# Side-chain substitutions in a nanobody against an Asp23/Gls24 family protein

The starting design is a 126-residue nanobody that sets CDR2 and CDR3 against a helix and a neighbouring loop of its target, an Asp23/Gls24 family envelope stress response protein from Mycoplasmatota. All structures and binding outcomes here are computed predictions, not measurements.

Target sequence: MNEKKSFVLDLFIDAIKTSPGIKEIIGLEENYDKDKKEDKLNVEYINNAWDLSVSLIILKNANCKDILNSISSLLNYRFKQEKLKLGKINIYIEGISND

Starting design: EVQLLESGGGLVQAGDSLRLSCAASGRTFSTYAMGWFRQAPGKEREFVAAISSSVGLTYYADSVKGRFTISRDNAKNTVYLQMNSLKPEDTAIYYCAALASGSAYELLRGEPPDYWGQGTQVTVSS

The two are predicted to dock like this:
Amino acid sequence: MNEKKSFVLDLFIDAIKTSPGIKEIIGLEENYDKDKKEDKLNVEYINNAWDLSVSLIILKNANCKDILNSISSLLNYRFKQEKLKLGKINIYIEGISND
Amino acid sequence: EVQLLESGGGLVQAGDSLRLSCAASGRTFSTYAMGWFRQAPGKEREFVAAISSSVGLTYYADSVKGRFTISRDNAKNTVYLQMNSLKPEDTAIYYCAALASGSAYELLRGEPPDYWGQGTQVTVSS
């Protein structure tokens, strides 16, 4: 399962980055780090499905429902294409940026 | 086994553009994440850019963001690095790398590539 975890992580990151209105993905380190020092987004294989969780800072005028729908729709599409089972998707809005 | 061969290096002036190519052979290219690393004299090899196998997810080192673009052509088994607005600090041997997991993020986070090319020299004069 570890070999698929990295692939699922890429799918999740891609879905989030494709959604407009996101300022920051909390806990995601996007600098090169040969020692892998920080935790990534929560990606777990539980009960034969992939559970995904992320905390976000969004832009001031972003639409939360549009963000949730965009991420969920793309993930459902990608998981079906890859014959992976999608479990729970938990998206936490931790803050709003004025910038 | 995958073999990677870089090309397109050379001597250019600051401000110029250059495009590197990396041709892959021996195995199915489309399932690999691909990356570019570089090594300047006396320095450790450093990450430049990565591209995932399936979703086109890309990452760049901060020093090259906005100037370099990684892309891939699975029909030609080739990955490219378009380098614009080149600076003397970009002078290095550039290496192509491949990772079987398909994850560009894992390349960014330091997962050792499964295969390396031999490198191509890029020299940027001031």
């Amino acid at each position: 399962m570890n070999e698929k975890k990295s692939f699922v992580l890429d799918l999740f990151i891609d879905a989030i980055k494709t959604s407009p209105g996101i300022k920051e993905i909390i806990g995601l380190e996007e600098n090169y780090d040969k020692d892998k020092k920080e935790d990534k987004l929560n990606v777990e294989y539980i009960n034969n499905a992939w559970d995904l969780s992320v905390s976000l800072i969004i832009l001031k005028n972003a639409n939360c429902k549009d963000i949730l729908n965009s991420i969920s729709s793309l993930l459902n599409y990608r998981f079906k294409q890859e014959k992976l089972k999608l479990g729970k998707i938990n998206i936490y809005i931790e803050g709003i940026s004025n910038d | 086994e995958v073999q990677l061969l870089e090309s397109g290096g050379g001597l250019v002036q600051a401000g110029d553009s250059l495009r590197l190519s990396c041709a892959a052979s021996g195995r199915t290219f489309s399932t690999y994440a691909m990356g570019w690393f570089r090594q300047a004299p006396g320095k450790e090899r450093e990450f430049v850019a990565a591209i995932s196998s399936s979703v086109g997810l890309t990452y760049y080192a901060d020093s090259v963001k906005g100037r370099f673009t990684i892309s891939r052509d699975n029909a030609k088994n080739t990955v490219y690095l378009q380098m614009n607005s080149l600076k003397p600090e970009d002078t290095a041997i550039y290496y192509c790398a491949a990772l079987a997991s398909g994850s560009a993020y894992e390349l960014l986070r330091g997962e050792p590539p499964d295969y390396w090319g031999q490198g191509t020299q890029v020299t940027v004069s001031s």

Numbering runs sequentially along each chain, without an antibody scheme. In CDR2, binder S54, V55 and L57 lie along the target helix at F7, D10, I13 and D14. In CDR3, S103 hydrogen-bonds to target D10, Y105 rests on a hydrophobic patch of target L9, I13 and L28, and L108 and R109 follow the acidic target loop. Framework residues F37 and F47 meet target Y32.

Each variant is made from the running best, initially this design, and compared with it.

## 1. S52A/S54A

S52A/S54A is expected to enhance affinity and becomes the running best. Both positions lose a hydroxyl but keep their partners: binder A52 grazes target D10, and A54 lies against target F7. Alanine may suit that aromatic ring better, though the substitutions are not tested separately. Binder S103 and R109 also gain hydrogen bonds to the target backbone, at S6 and N31 respectively.

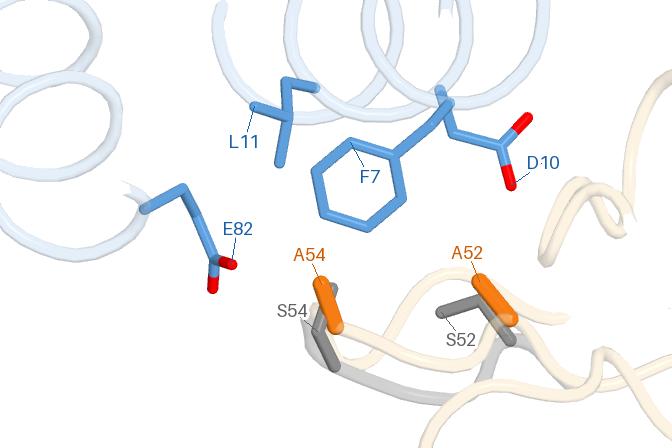
S52A and S54A beside target F7, D10 and L11, with old side chains gray, new ones orange and target residues blue. Only one of the repeated predictions is pictured each time, with dashes for its possible hydrogen bonds; the discussion ignores those that don't recur across predictions.

## 2. R109L

R109L comes out behind in the prediction and is dropped. In the running best, binder R109 lies against target E29, hydrogen-bonds to the backbone of target N31 and forms a salt bridge with target D39. The variant cannot be placed reliably, but leucine offers neither polar interaction, which probably matters beside an acidic loop.

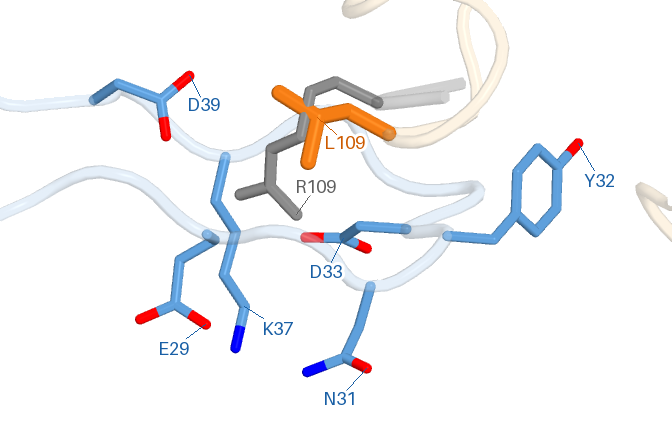
R109L laid onto the earlier pose, near target E29, N31 and D39.

## 3. T31I/A52S/A54I

By the model, T31I/A52S/A54I is far less likely to bind, and it is not kept. Beforehand, binder T31 has no stable contact, A52 grazes target D10 and A54 meets target F7. Isoleucine may be too bulky at 54, but with no dependable pose and three changes together, the cause stays open.

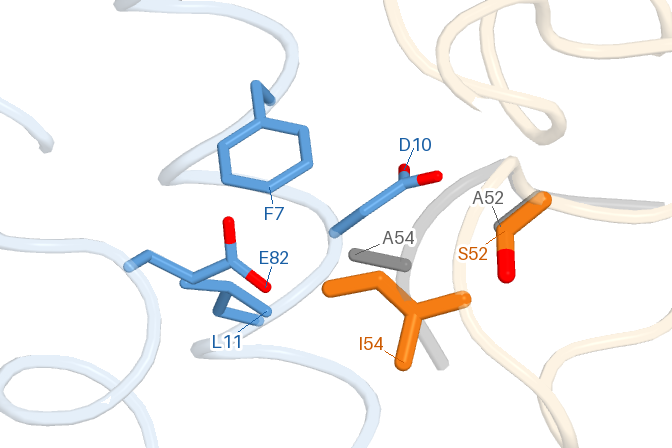
A52S and A54I laid onto the earlier pose, beside target F7, D10 and L11.

## 4. L107K/L108I

L107K/L108I is expected to be a much weaker binder and is set aside. Binder L107 only brushes target Y32, whereas L108 sits against target E30 and N31. The variant's position is uncertain. Either the new charge at 107 or branching closer to the backbone at 108 could disturb the shape of CDR3.

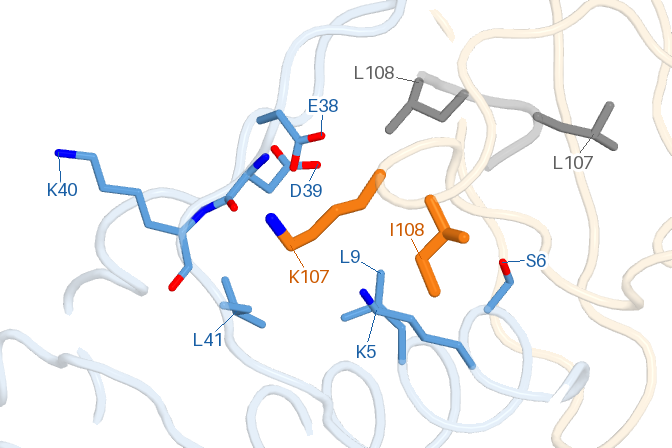
L107K and L108I laid onto the earlier pose, with target S6, L9, D39 and L41.

## 5. L57V/Y105M

The prediction puts L57V/Y105M ahead, making it the running best. Binder M105 keeps the tyrosine's contacts with target L9, I13 and L28 but not its hydrogen bonds to target D10, E29 and D39. A flexible nonpolar chain may fit this patch more easily. Binder 57 stays on target D10 and trades I13 for D14.

The whole pose shifts: binder A52 and V55 settle onto target D10, V55 gains target F7 and loses R78, and the framework leaves target Y32. Neither substitution can be credited alone.

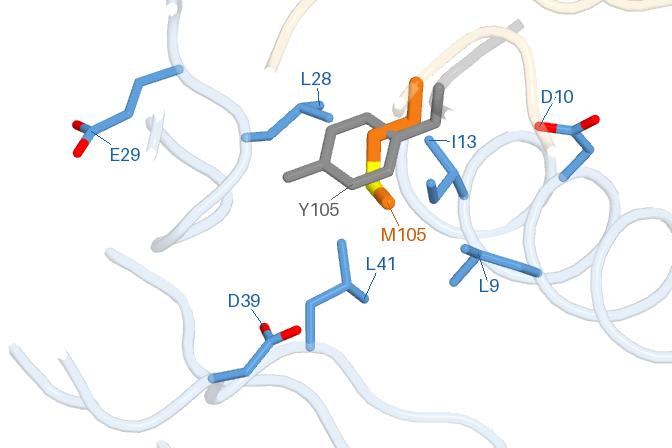
Y105M among target L9, D10, I13 and L28.

## 6. V57T/Y59D

V57T/Y59D is expected to reduce affinity sharply and is discarded. In the running best, binder V57 touches target D10 and D14, while Y59 hydrogen-bonds to target D10 and covers I13 and L28. No reliable pose emerges. Aspartate removes the ring and brings negative charge toward an acidic surface, a plausible penalty, although the more polar threonine may contribute.

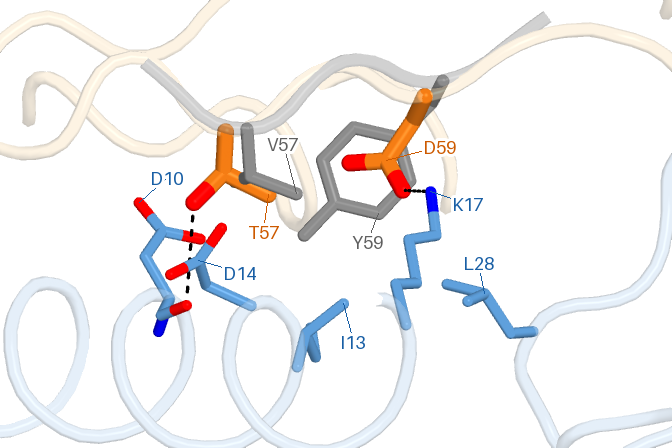
V57T and Y59D beside target D10, I13, D14 and L28.

## 7. T31I/T58G/S101G

T31I/T58G/S101G falls far behind in the prediction, so the running best stands. Of the replaced binder residues, only T58 has a persistent contact, a backbone hydrogen bond to target K17 that glycine could also make. The variant has no trustworthy pose, and the earlier contacts do not explain the loss.

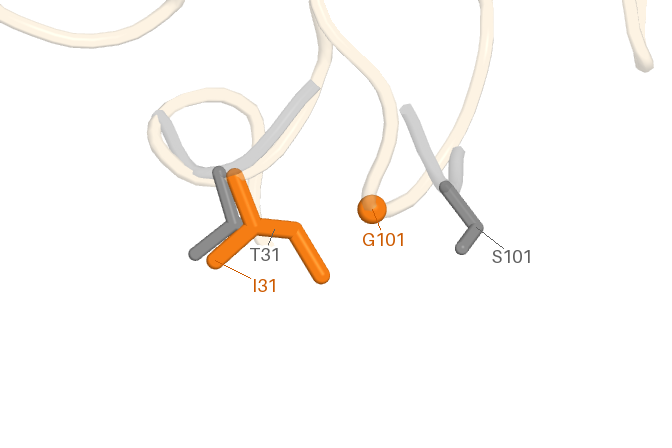
T31I and S101G laid onto the earlier pose, with no target residue close enough to draw.

## 8. A52S/A54I/M105Y

A much weaker binder is expected from A52S/A54I/M105Y, which is not kept. Binder A52 and A54 had rested on target D10 and F7, and M105 on the hydrophobic patch; their replacements cannot be located with confidence. A52S/A54I also appears in variant 3, which casts suspicion on that pair without clearing the restored tyrosine.

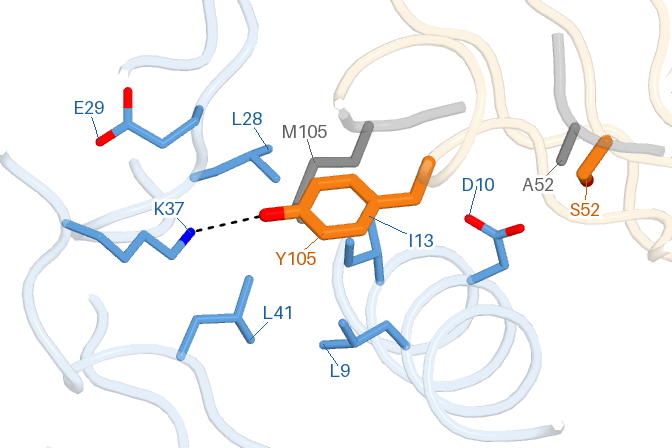
A52S and M105Y with target L9, D10, I13 and L28.

## 9. V57K/M105F

V57K/M105F is less likely to bind, by the model, and is dropped. Binder K57 loses valine's contacts with target D10 and D14, despite its complementary charge. Binder F105 keeps target I13 and L28 but leaves L9 for K17 and E29. As the pose shifts, CDR1 reaches target E3 and K4, and binder V55 lifts off target F7, D10 and L11. The larger side chains may be displacing CDR2 from the helix.

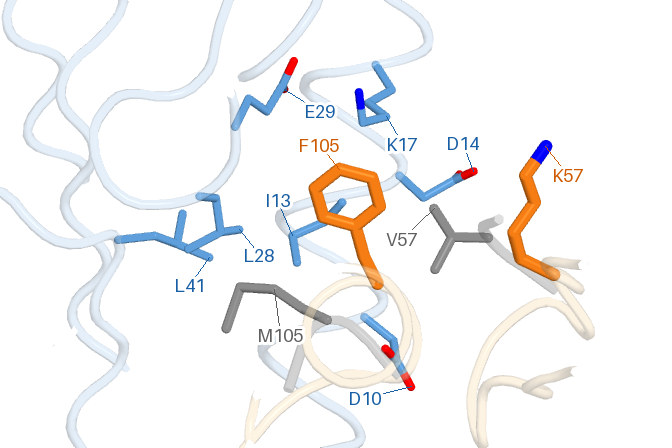
V57K and M105F near target D10, I13, D14, K17 and L28.

## 10. T31I/S101G

A large reduction in affinity is expected for T31I/S101G, and the running best stays. Neither original binder residue has a lasting target contact, and the variant is not placed reliably, so an indirect effect on loop shape is only a guess. The result does show that T58G is not needed for a loss like that of variant 7.

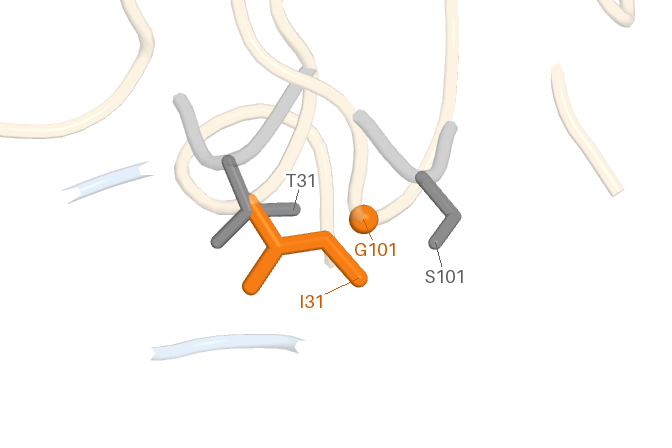
T31I and S101G, with no target residue near enough to show.

## 11. T58E/L108Y

T58E/L108Y comes out behind in the prediction and is set aside. Binder E58 preserves the backbone bond to target K17. Binder Y108 still lies along target L28, E29 and E30, but exchanges a backbone-to-backbone bond with target N31 for a hydrogen bond to the E30 backbone. CDR3 gains hydrogen bonds to target S6 and D10, while binder A52 leaves target D10 and V55 leaves both F7 and D10. The new bonds apparently do not make up for those losses.

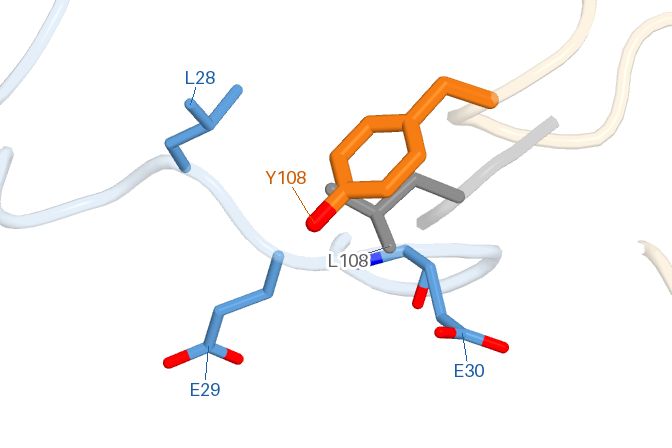
L108Y against target L28, E29 and E30.

## 12. S53L/T58G/E111G

S53L/T58G/E111G is expected to be a stronger binder, and all three substitutions are carried forward. Binder G58 retains the backbone bond to target K17, while positions 53 and 111 have no stable contact before or after. The contacts therefore leave the gain unexplained, though removing a negative charge might help near an acidic site.

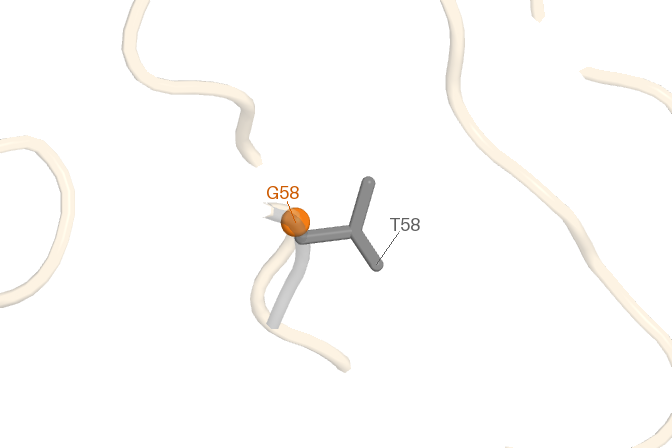
T58G, with no target residue close enough to draw.

## 13. A54L/S103H/L108V

The model makes A54L/S103H/L108V far less likely to bind, and it is discarded. All three sites are engaged in the running best: binder A54 with target F7, S103 with target S6 and D10, and L108 with the target loop. The new pose is uncertain. Crowding at 54 or 103, loss of serine's hydrogen bond to target D10, or shorter reach at 108 could each be responsible.

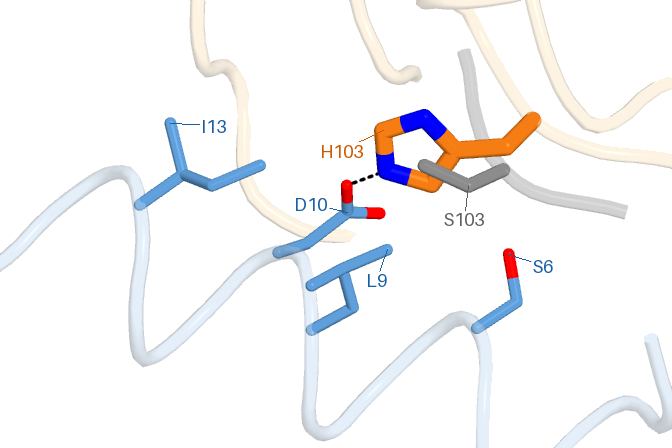
S103H beside target S6, L9, D10 and I13.

## 14. Y32M/G110Y

Y32M/G110Y is expected to reduce affinity and is not kept. Binder Y32 and G110 only skim target E3 and N31, respectively, and neither replacement finds a steady partner. Binder A104 gains a backbone bond to target D10, so the contacts offer little explanation. Glycine may allow a CDR3 turn that tyrosine resists.

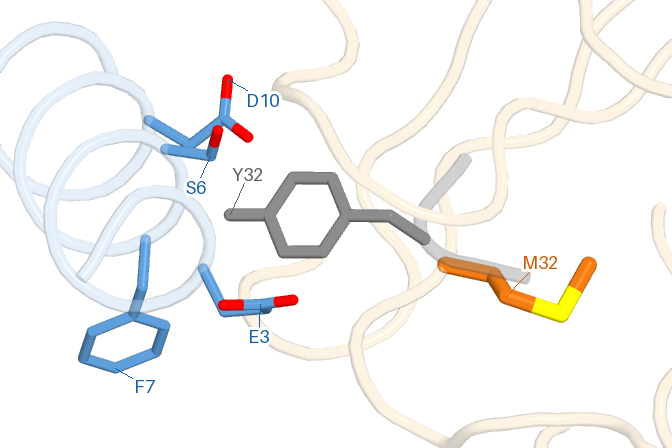
Binder Y32M near target E3, S6, F7 and D10.

## 15. Y32T

Y32T comes out ahead in the prediction and becomes the running best. The binder's glancing contact with target E3 disappears, and threonine adds no stable one. The gain belongs to this substitution alone, but the contacts do not explain it. A smaller residue may let the neighbouring binder loops settle better.

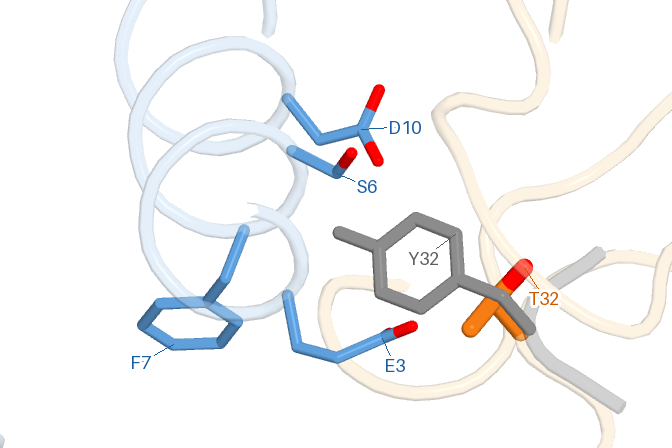
Binder Y32T near target E3, S6, F7 and D10.

## 16. T32H/Y59N

T32H/Y59N is expected to be a far weaker binder and is dropped. Binder N59 hydrogen-bonds to target K17 but gives up tyrosine's bond to target D10 and its cover of I13 and L28. Binder H32 merely brushes target E3 and S6, and M105 picks up target I13 and L41. As in variant 6, losing the ring at 59 is a likely cause, though neither variant isolates it.

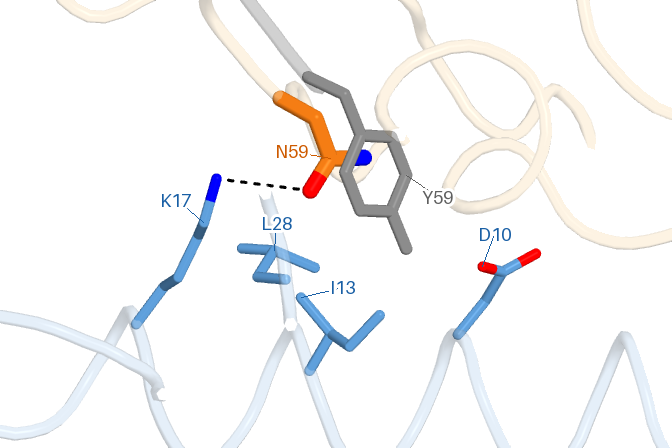
Y59N among target D10, I13, K17 and L28.

## 17. R109K

With R109K, the model finds binding less likely, so arginine stays. Lysine keeps the hydrogen bond to the backbone of target G27 but loses the contact with target Y32 and the salt bridge to target D39. Elsewhere, binder D62 loses its backbone bond to target E30, while M105 gains target I13 and L41. Charge alone seems insufficient: arginine's flat, branched tip probably reaches several partners at once.

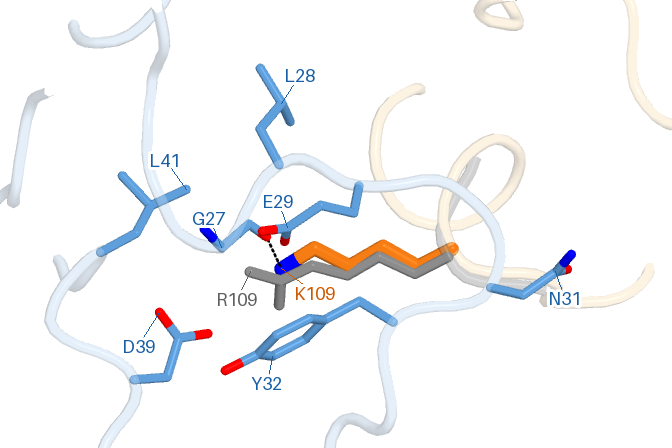
R109K beside target G27, Y32 and D39.

## 18. S101H/G102H

S101H/G102H comes out about level in the prediction, leaving the running best unchanged. Binder H101 adds a hydrogen bond to target E3 where serine had no regular partner, and H102 grazes target S6 as glycine did. Binder S103 loses its backbone bond to target S6, so gain and loss may cancel.

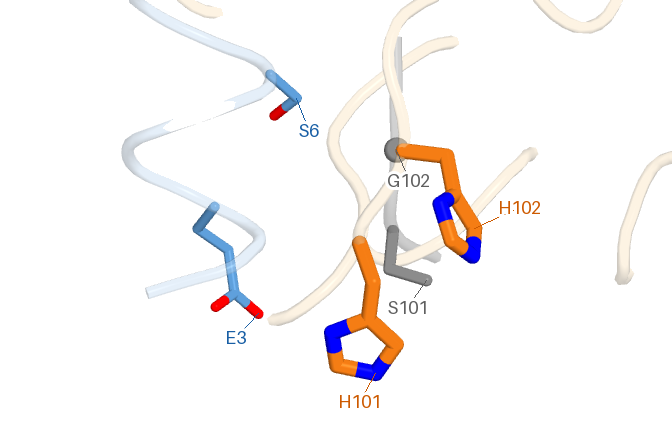
S101H and G102H near target E3 and S6.

## The final design and what the target favors

The overall best is variant 15, which carries Y32T/S52A/S53L/S54A/L57V/T58G/Y105M/E111G. It comes out far ahead of the start in the prediction, with a confidently modelled interface.

Final design: EVQLLESGGGLVQAGDSLRLSCAASGRTFSTTAMGWFRQAPGKEREFVAAIALAVGVGYYADSVKGRFTISRDNAKNTVYLQMNSLKPEDTAIYYCAALASGSAMELLRGGPPDYWGQGTQVTVSS

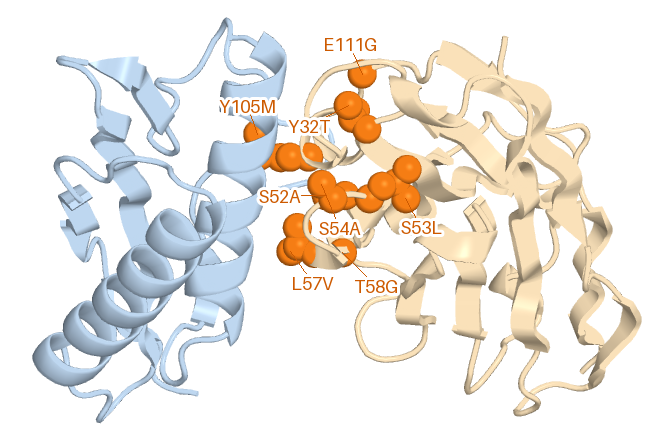
The final complex, with the target pale blue, the binder pale orange and side chains that differ from the start as orange spheres.

Along the target helix, the predictions favor compact nonpolar residues in CDR2: alanine at binder 52 and 54 and valine at 55 and 57, together covering target F7, D10, L11 and D14. Binder 58 reaches target K17 through its backbone, so glycine suffices. Target D10 takes hydrogen bonds from binder S103 and Y59, and the tyrosine's ring also covers target I13 and L28.

In CDR3, they favor flexible, nonpolar methionine at 105 against target L9 and L28, leucine at 108 along target L28 to N31, and arginine at 109 linking target G27, Y32 and D39. At the edge of the interface, threonine is preferred to tyrosine at binder 32.

The clearest changes to avoid are leucine and lysine at binder 109, each tested alone. On evidence from combined substitutions only, the predictions also disfavor small polar replacements for binder Y59, bulky residues at 54, 103 or 110, lysine at 57, an aromatic ring at 105, replacements for L108, and T31I with S101G. Extra hydrogen bonds do not appear worth giving up the close fit of CDR2 on the helix.